Scientist: The target is a DUF5615 family PIN-like protein from Truepera sp.

Target sequence: MKFLTDEHIPPALLRGLLRERPKLDIAEVRKAGLVGKPDPLILERAAAEGRILITRDVSTMPDYAYARVKAGLPMPGVFIWRRKASIGEVLASLLLITAVSQEEEWDQQVIYVPLD

Starting nanobody, numbered sequentially along the chain: QVQLQESGGGLVQAGGSLRLSCAASGRDFDEFPLGWFRQAPGKEREFVAAIGGSGDRTNYADSVKGRFTISRDNAKNTVYLQMNSLKPEDTAVYYCAAIVQDRDGRFDMYWGQGTQVTVSS

Predicted structure:
């Protein structure tokens, strides 16, 4: 399962994921040269690399992701960090998801984490 | 609505074994992925093991690999955690958690109440 994280995802989340899933393929917007790029470009890069986007952008990213789906464009999935959710809650959701799901189960979907 | 109930916790000597169970019940009940987490006093909750809905994918924390085995019996809607070669550092409350798609198509995460495991030296 491949991810792209935006620059607002706390490093503690990435450390927690990689501690339990050391072979997870996680790209970071900061390290990929995508800081300051518009949401549609970030989604295009995620799609080109087959990555699920993890983001704290609850305001505009969902609309852009849905627009890609309606246009029939590739969108491997978007996981949105719920505004008031703790790192521990989000981490528990992502650890269970990555342990037991296939990448294609999230294709074309926008999912809020933690899962309810 | 899904309800999860853990059982099988208790006191055991180091080197001993326990088997935990997580039984699921609910209205719109399908096969669902399940994980075990644990929390020791004064520590953050940590991942232990997970199993996919069909049982064909399993995953373990490094600290338990080779000692713990997760399995499921879908006819009984129950997931098991077989814990062998227990160590005092395995002492914690063990929680099961499941990812379930509700009738609105949303994914929800449900937690059990927890079961205490105590490993004495």
């Amino acid at each position: 399962m491949k991810f792209l994280t935006d620059e607002h995802i706390p490093p503690a989340l990435l450390r927690g994921l990689l501690r339990e899933r050391p072979k997870l393929d996680i790209a970071e917007v900061r390290k990929a040269g995508l800081v300051g790029k518009p949401d549609p470009l970030i989604l295009e890069r995620a799609a080109a690399e087959g990555r699920i986007l993890i983001t704290r952008d609850v305001s505009t990213m969902p609309d852009y992701a849905y627009a890609r789906v309606k246009a029939g464009l590739p969108m491997p999935g978007v996981f949105i960090w719920r505004r008031k959710a703790s790192i521990g809650e989000v981490l528990a959701s992502l650890l269970l998801i990555t342990a037991v799901s296939q990448e294609e189960e999230w294709d074309q979907q926008v999912i809020y984490v933690p899962l309810d | 609505q899904v309800q999860l109930q853990e059982s099988g916790g208790g006191l055991v000597q180091a080197g001993g074994s326990l088997r935990l169970s997580c039984a699921a019940s609910g209205r719109d009940f399908d096969e669902f992925p399940l994980g075990w987490f644990r929390q020791a006093p004064g520590k953050e909750r940590e991942f232990v093991a997970a199993i996919g809905g069909s049982g064909d994918r399993t995953n373990y924390a490094d600290s338990v690999k080779g000692r713990f085995t997760i399995s499921r019996d879908n006819a009984k809607n129950t997931v098991y955690l077989q814990m062998n070669s227990l160590k005092p550092e395995d002492t914690a409350v063990y929680y099961c958690a499941a990812i379930v798609q509700d009738r609105d198509g949303r994914f929800d995460m449900y937690w059990g109440q927890g079961t205490q495991v105590t490993v004495s030296s």

Colleague: Every structure and binding effect we discuss is a computational prediction, not a measurement.

Scientist: Is binding to the target diminished in the Pro33Leu variant?

Colleague: No, predicted binding is enhanced. In CDR1, proline touches the target's Val100, while leucine reaches Ser101 too. The binder's Ala50 and Arg57 also settle against Val100, though its Asn59 loses a hydrogen bond to target Arg21. Fuller coverage of the nonpolar valine probably helps. This becomes the baseline.

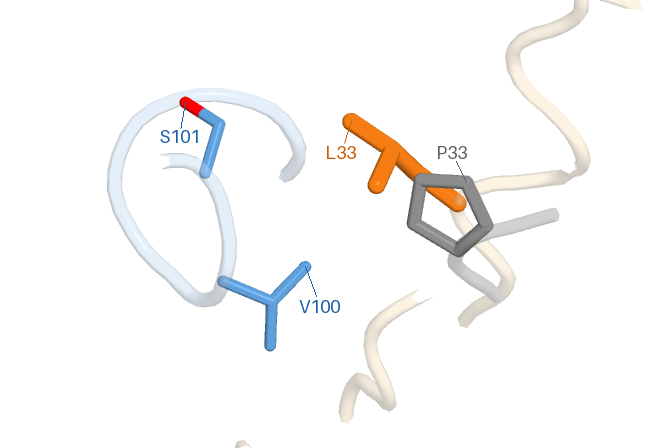
Pro33Leu beside target Val100 and Ser101, with the old side chain gray, the new one orange and target residues blue. The close-ups each come from a single predicted structure, whose polar contacts are dashed; some don't hold up in repeat predictions, and the text doesn't count them.

Scientist: Any binding benefit from Leu33Phe + Gly35Lys + Phe107Tyr?

Colleague: None. It's a severe predicted liability, with no reliable placement on the target. In the baseline, Leu33 meets target Val100 and Ser101, Gly35 grazes target Leu96, and CDR3's Phe107 lies against target Trp106, Ile111 and Leu115. Added bulk or charge may disrupt these largely nonpolar contacts, but no single mutation can be blamed.

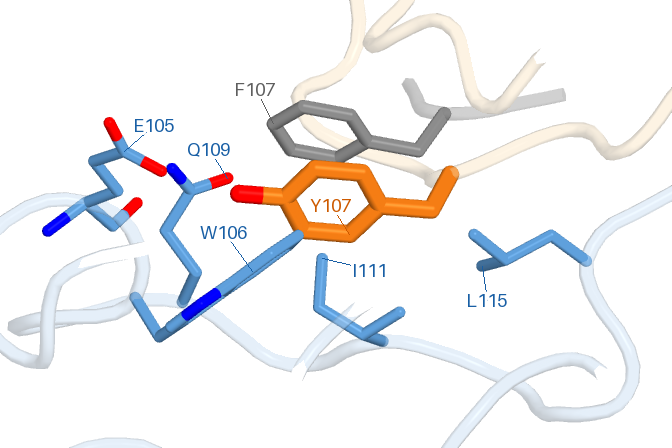
Phe107Tyr overlaid on the baseline pose, near target Trp106, Ile111 and Leu115.

Scientist: Describe the change in predicted affinity resulting from Asp108His.

Colleague: Predicted affinity rises. The CDR3 aspartate only skims the target's Leu115 and Asp116, whereas histidine rests against Asp116. Removing a negative charge beside another plausibly relieves repulsion. The baseline takes up His108.

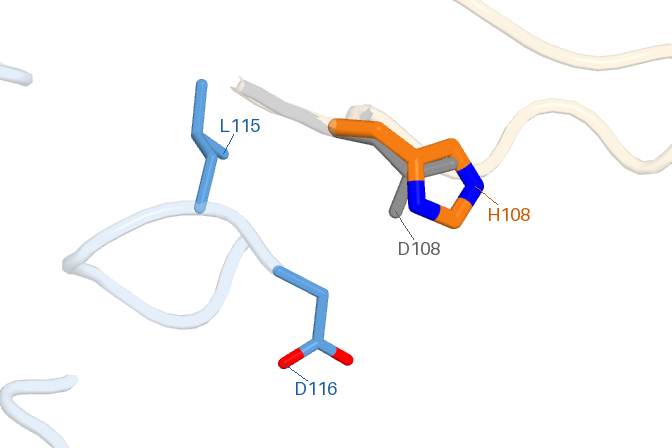
Asp108His with target Leu115 and Asp116.

Scientist: Does Arg57Asn strengthen how the binder holds onto the target?

Colleague: No, modelled binding gets weaker. The CDR2 arginine spans target Val100 and Gln102. Asparagine keeps Val100 and hydrogen-bonds to its backbone, but loses Gln102, while binder Asn59 regains its bond to target Arg21. The new bonds apparently cannot replace arginine's reach or charge.

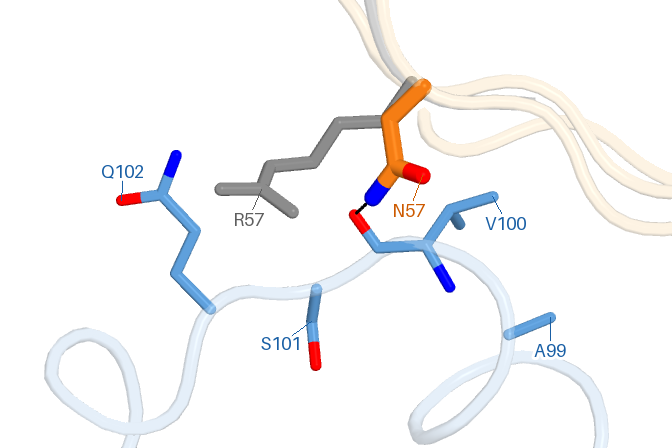
Arg57Asn with target Val100 and Gln102.

Scientist: Is binding diminished in the Met109Ile variant?

Colleague: Yes, it is predicted to be diminished. This CDR3 methionine lies across target Ser93, Leu96 and Leu115, and isoleucine retains only Leu115. Its backbone and the binder's His108 both gain hydrogen bonds to the backbone of target Asp116, but the shorter, branched side chain seems unable to reach the target helix.

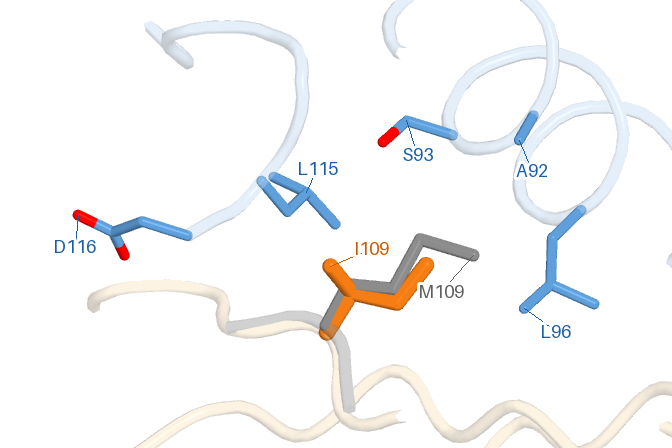
Met109Ile with target Ser93, Leu96, Leu115 and Asp116.

Scientist: Any binding benefit from Arg57Gln + Asn59Ser?

Colleague: None. The pair is a predicted liability. In CDR2, glutamine keeps target Val100 but loses Gln102, and serine still touches target Ala99 but lacks asparagine's hydrogen bond to its backbone. Either loss could outweigh the bond that binder His108 gains to the backbone of target Asp116.

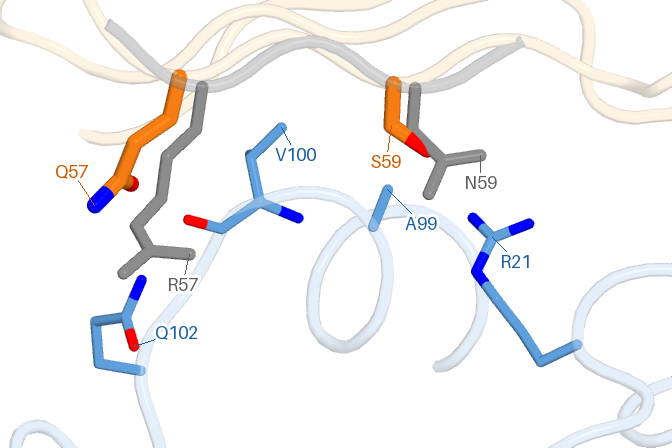
Arg57Gln + Asn59Ser with target Ala99, Val100 and Gln102.

Scientist: How does predicted affinity change with Ala97Asn + Phe107Tyr?

Colleague: It falls steeply, and no trustworthy bound arrangement emerges. Ala97, at the base of CDR3, ordinarily brushes target Leu96, and Phe107 covers the hydrophobic patch around target Ile111. Both mutations add polar groups that may be costly to bury. Tyrosine also features in the earlier large drop, but neither variant isolates it.

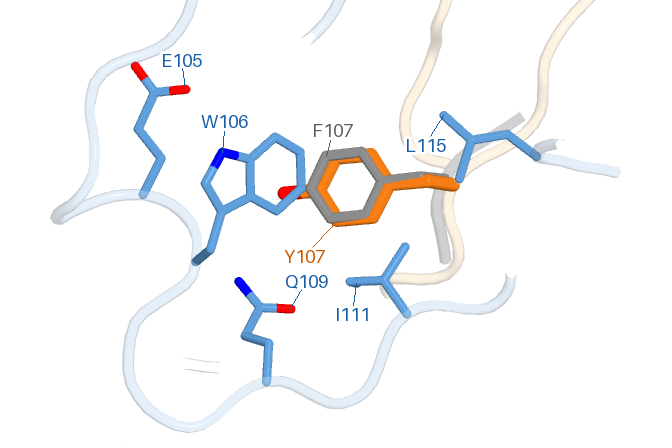
Phe107Tyr with target Trp106, Ile111 and Leu115.

Scientist: Does Arg106Tyr strengthen the binder's hold?

Colleague: No, computed binding stays roughly where it was. Neither side chain at this CDR3 position makes lasting contact with the target, which probably explains the indifference. The baseline keeps arginine.

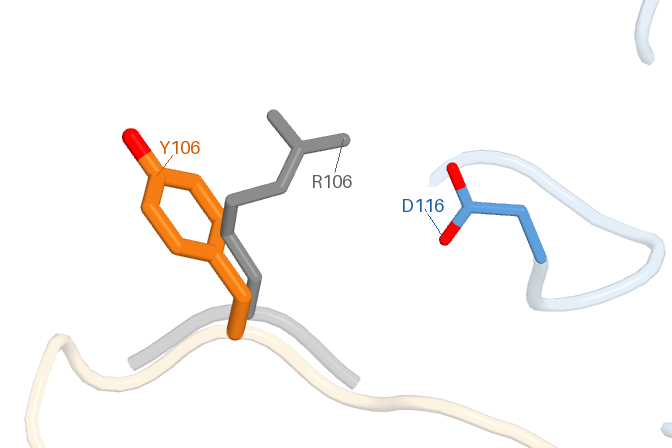
Arg106Tyr with target Asp116.

Scientist: Is binding diminished with Met109Arg?

Colleague: Yes, greatly diminished in the prediction. Arginine keeps target Leu115, hydrogen-bonds to Ser93 and pairs backbones with Asp116, but gives up methionine's contact with Leu96. Binder Arg57 also leaves target Val100. A charged tip seems a poor substitute for nonpolar packing on leucine.

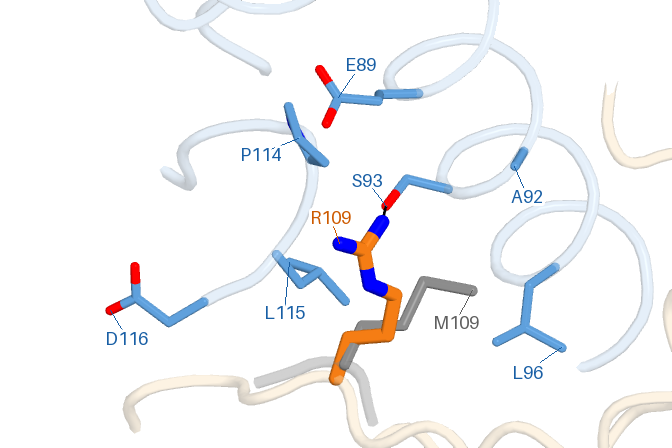
Met109Arg with target Ser93, Leu96, Leu115 and Asp116.

Scientist: Any binding benefit from Gln101Arg + Arg103Asp + Phe107Trp?

Colleague: Yes, a predicted benefit. All three sit in CDR3. Tryptophan keeps phenylalanine's contacts with target Trp106 and Leu115, loses Ile111 and adds a hydrogen bond to Gln109. Binder position 101 only grazes that glutamine before and after, position 103 has no stable contact either way, and Arg57 slips off target Val100. A large ring that also donates a hydrogen bond may suit this patch, though the charge changes could contribute too. All three enter the baseline.

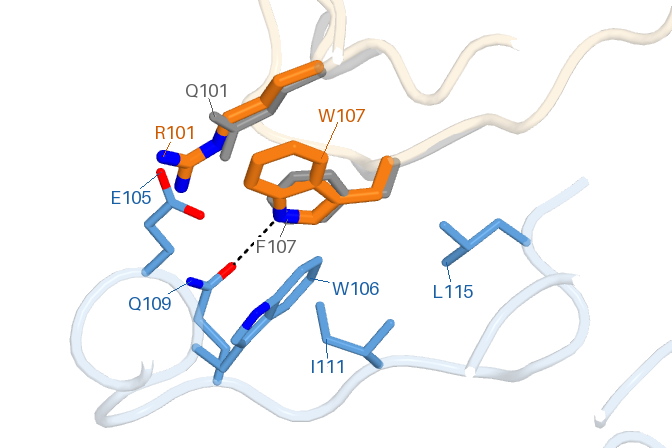
Phe107Trp and Gln101Arg with target Trp106, Gln109 and Leu115.

Scientist: Describe the change in predicted affinity from Leu33Gln + Ala50Tyr.

Colleague: Predicted affinity falls sharply, and the binder's placement becomes uncertain. Leu33 and CDR2's Ala50 both rest on target Val100 in the baseline. Glutamine's polarity, tyrosine's bulk or both could spoil that nonpolar fit.

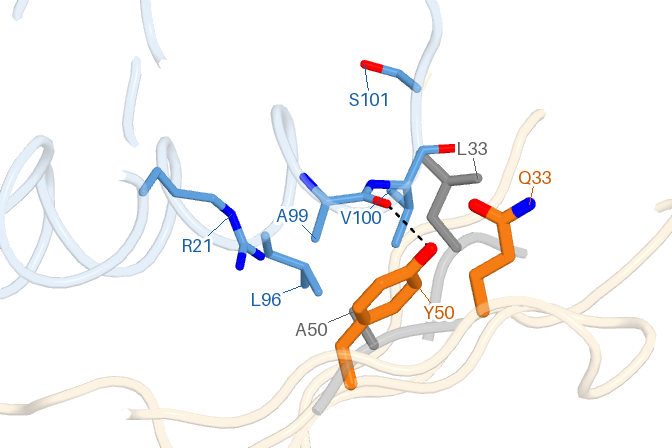
Leu33Gln + Ala50Tyr with target Ala99, Val100 and Ser101.

Scientist: Does Ser54Asp + Arg106Lys tighten the hold on the target?

Colleague: No, expected binding is about the same. These CDR2 and CDR3 positions lack persistent target contacts before and after, and neither mutation is kept.

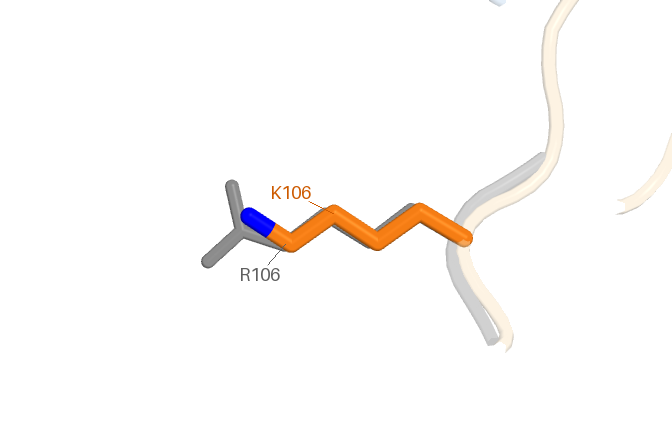
Arg106Lys, with no target residue close enough to draw.

Scientist: Is binding diminished in the Leu34Ile variant?

Colleague: No, predicted binding is undiminished, though no better. Either CDR1 residue only brushes target Leu96. Binder Arg57 regains target Val100 while framework Phe37 loses target Leu96, perhaps an even trade. Leucine stays.

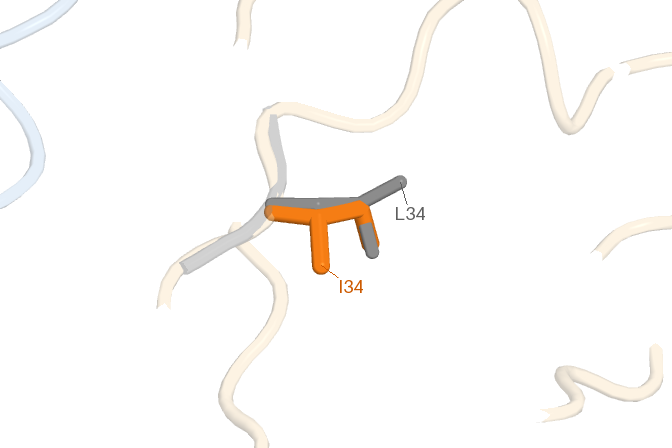
Leu34Ile, with no target residue within drawing range.

Scientist: Any binding benefit from Met109Leu?

Colleague: None. It's a major predicted liability. Methionine in the current baseline touches target Ala92, Ser93, Leu96 and Leu115. Leucine keeps only Leu115 and the existing backbone bond to target Asp116, and framework Phe47 loses target Glu20. Being hydrophobic appears insufficient here without methionine's long, unbranched shape.

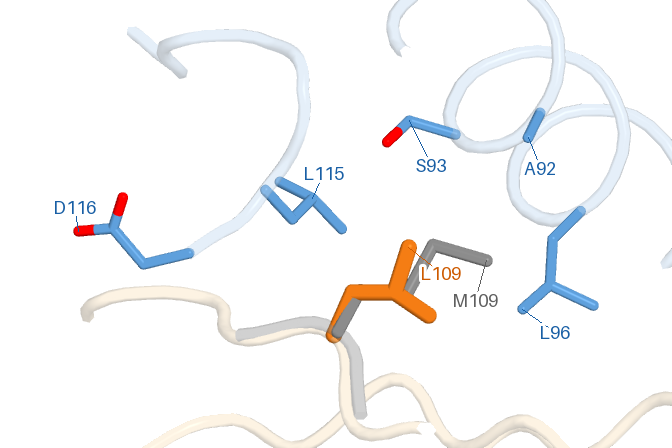
Met109Leu with target Ala92, Ser93, Leu96 and Leu115.

Scientist: What does Ala97Glu do to predicted affinity?

Colleague: It falls a long way. Glutamate presses on target Leu96, which alanine merely skims. Binder Met109 loses that leucine and picks up target Pro114, while binder Trp107 gains target Ile111. The likely cost is putting a charge on a nonpolar surface and displacing the methionine.

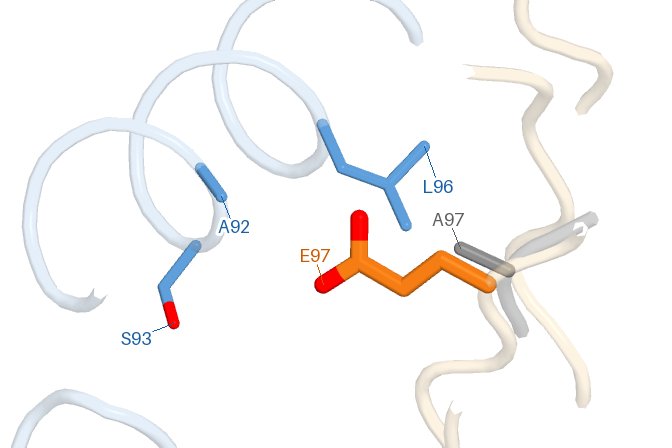
Ala97Glu with target Ala92, Ser93 and Leu96.

Scientist: Does Glu31Lys + Gly53Pro strengthen the binder's hold?

Colleague: Yes, it strengthens predicted binding. The contacts don't explain it, since neither position, in CDR1 and CDR2 respectively, consistently touches the target before or after. Proline might stiffen its loop, or the charge reversal might act at a distance. Both join the baseline.

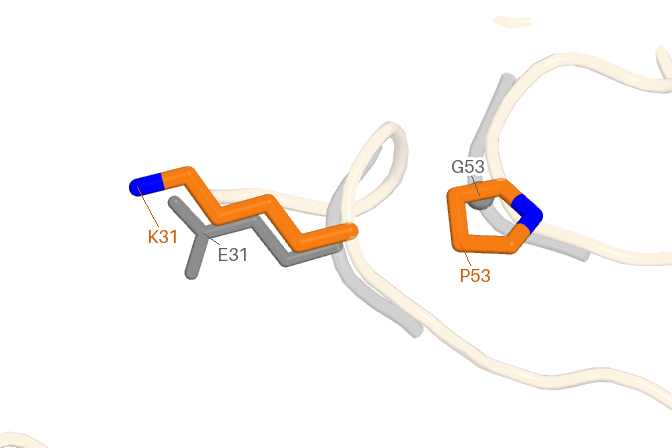
Glu31Lys + Gly53Pro, with no target residue near enough to show.

Scientist: Is binding diminished with Leu34Gln + Ala97Ile + Arg101His?

Colleague: Yes, modelled binding is heavily diminished. Gln34 grazes target Leu96 just as leucine does, while Ile97 bears on it more fully than alanine. His101 loses the hydrogen bond that arginine now makes to target Gln109. Binder Phe37 gains target Leu95, and binder Leu33 loses target Ser101. Crowding, the missing bond or a polar residue unsettling the nanobody's core could each be responsible.

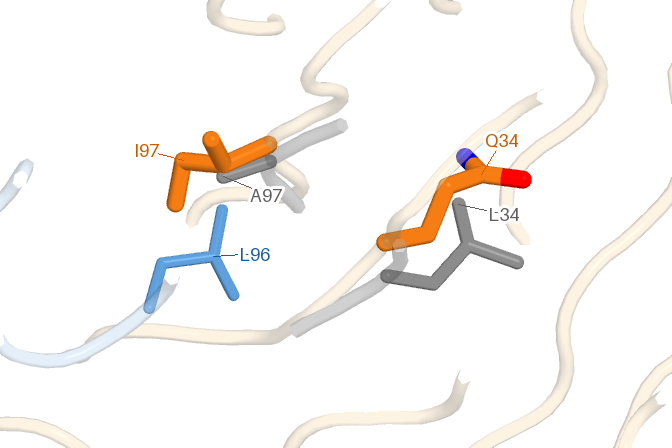
Ala97Ile and Leu34Gln with target Leu96.

Scientist: Any binding benefit from Arg57Tyr?

Colleague: None. It's a predicted liability. Tyrosine trades arginine's contact with target Val100 for packing and a hydrogen bond with Gln102, and binder Leu33 loses target Ser101. So reaching Gln102 seems insufficient. Arginine's combination of length, flexibility and charge may be what all its replacements lack.

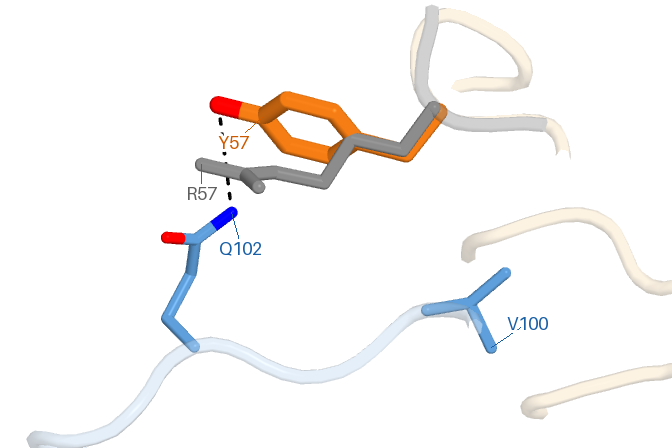
Arg57Tyr with target Val100 and Gln102.

Scientist: Which design is best overall?

Colleague: The one carrying Glu31Lys + Pro33Leu + Gly53Pro + Gln101Arg + Arg103Asp + Phe107Trp + Asp108His. It is predicted to bind far better than the start, with a confidently modelled interface.

Its sequence is: QVQLQESGGGLVQAGGSLRLSCAASGRDFDKFLLGWFRQAPGKEREFVAAIGPSGDRTNYADSVKGRFTISRDNAKNTVYLQMNSLKPEDTAVYYCAAIVRDDDGRWHMYWGQGTQVTVSS

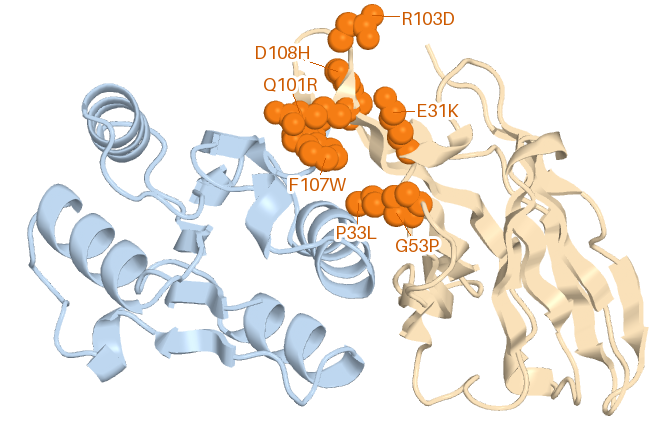
The whole final complex, with the target pale blue, the binder pale orange and side chains that differ from the start as orange spheres.

Scientist: What does this target want from a binder?

Colleague: The predictions favor nonpolar coverage of the target helix from Ala92 to Val100 and of nearby Leu115. The binder's framework supplies Phe37, Phe47 and Trp111, while its Ile99 and slender Met109 bridge target Leu96 and Leu115. A leucine at binder position 33 covers target Val100, alongside small Ala50 and long Arg57.

Around that core, the favored design has polar partners. Binder Trp107 lies on target Trp106 and Leu115 and, like binder Arg101, hydrogen-bonds to target Gln109, though their separate contributions are unknown. Binder Asn59 bonds to target Arg21, and histidine at 108 is preferred to aspartate beside target Asp116.

The predictions argue against replacing the binder's Met109 or Arg57, and against glutamate at 97. Other larger residues at 97, bulk at 35 or 50 and tyrosine at 107 are suspect, but only from combined mutations. Avoid trading away packing on Leu96 for extra hydrogen bonds, since those trades lower predicted affinity.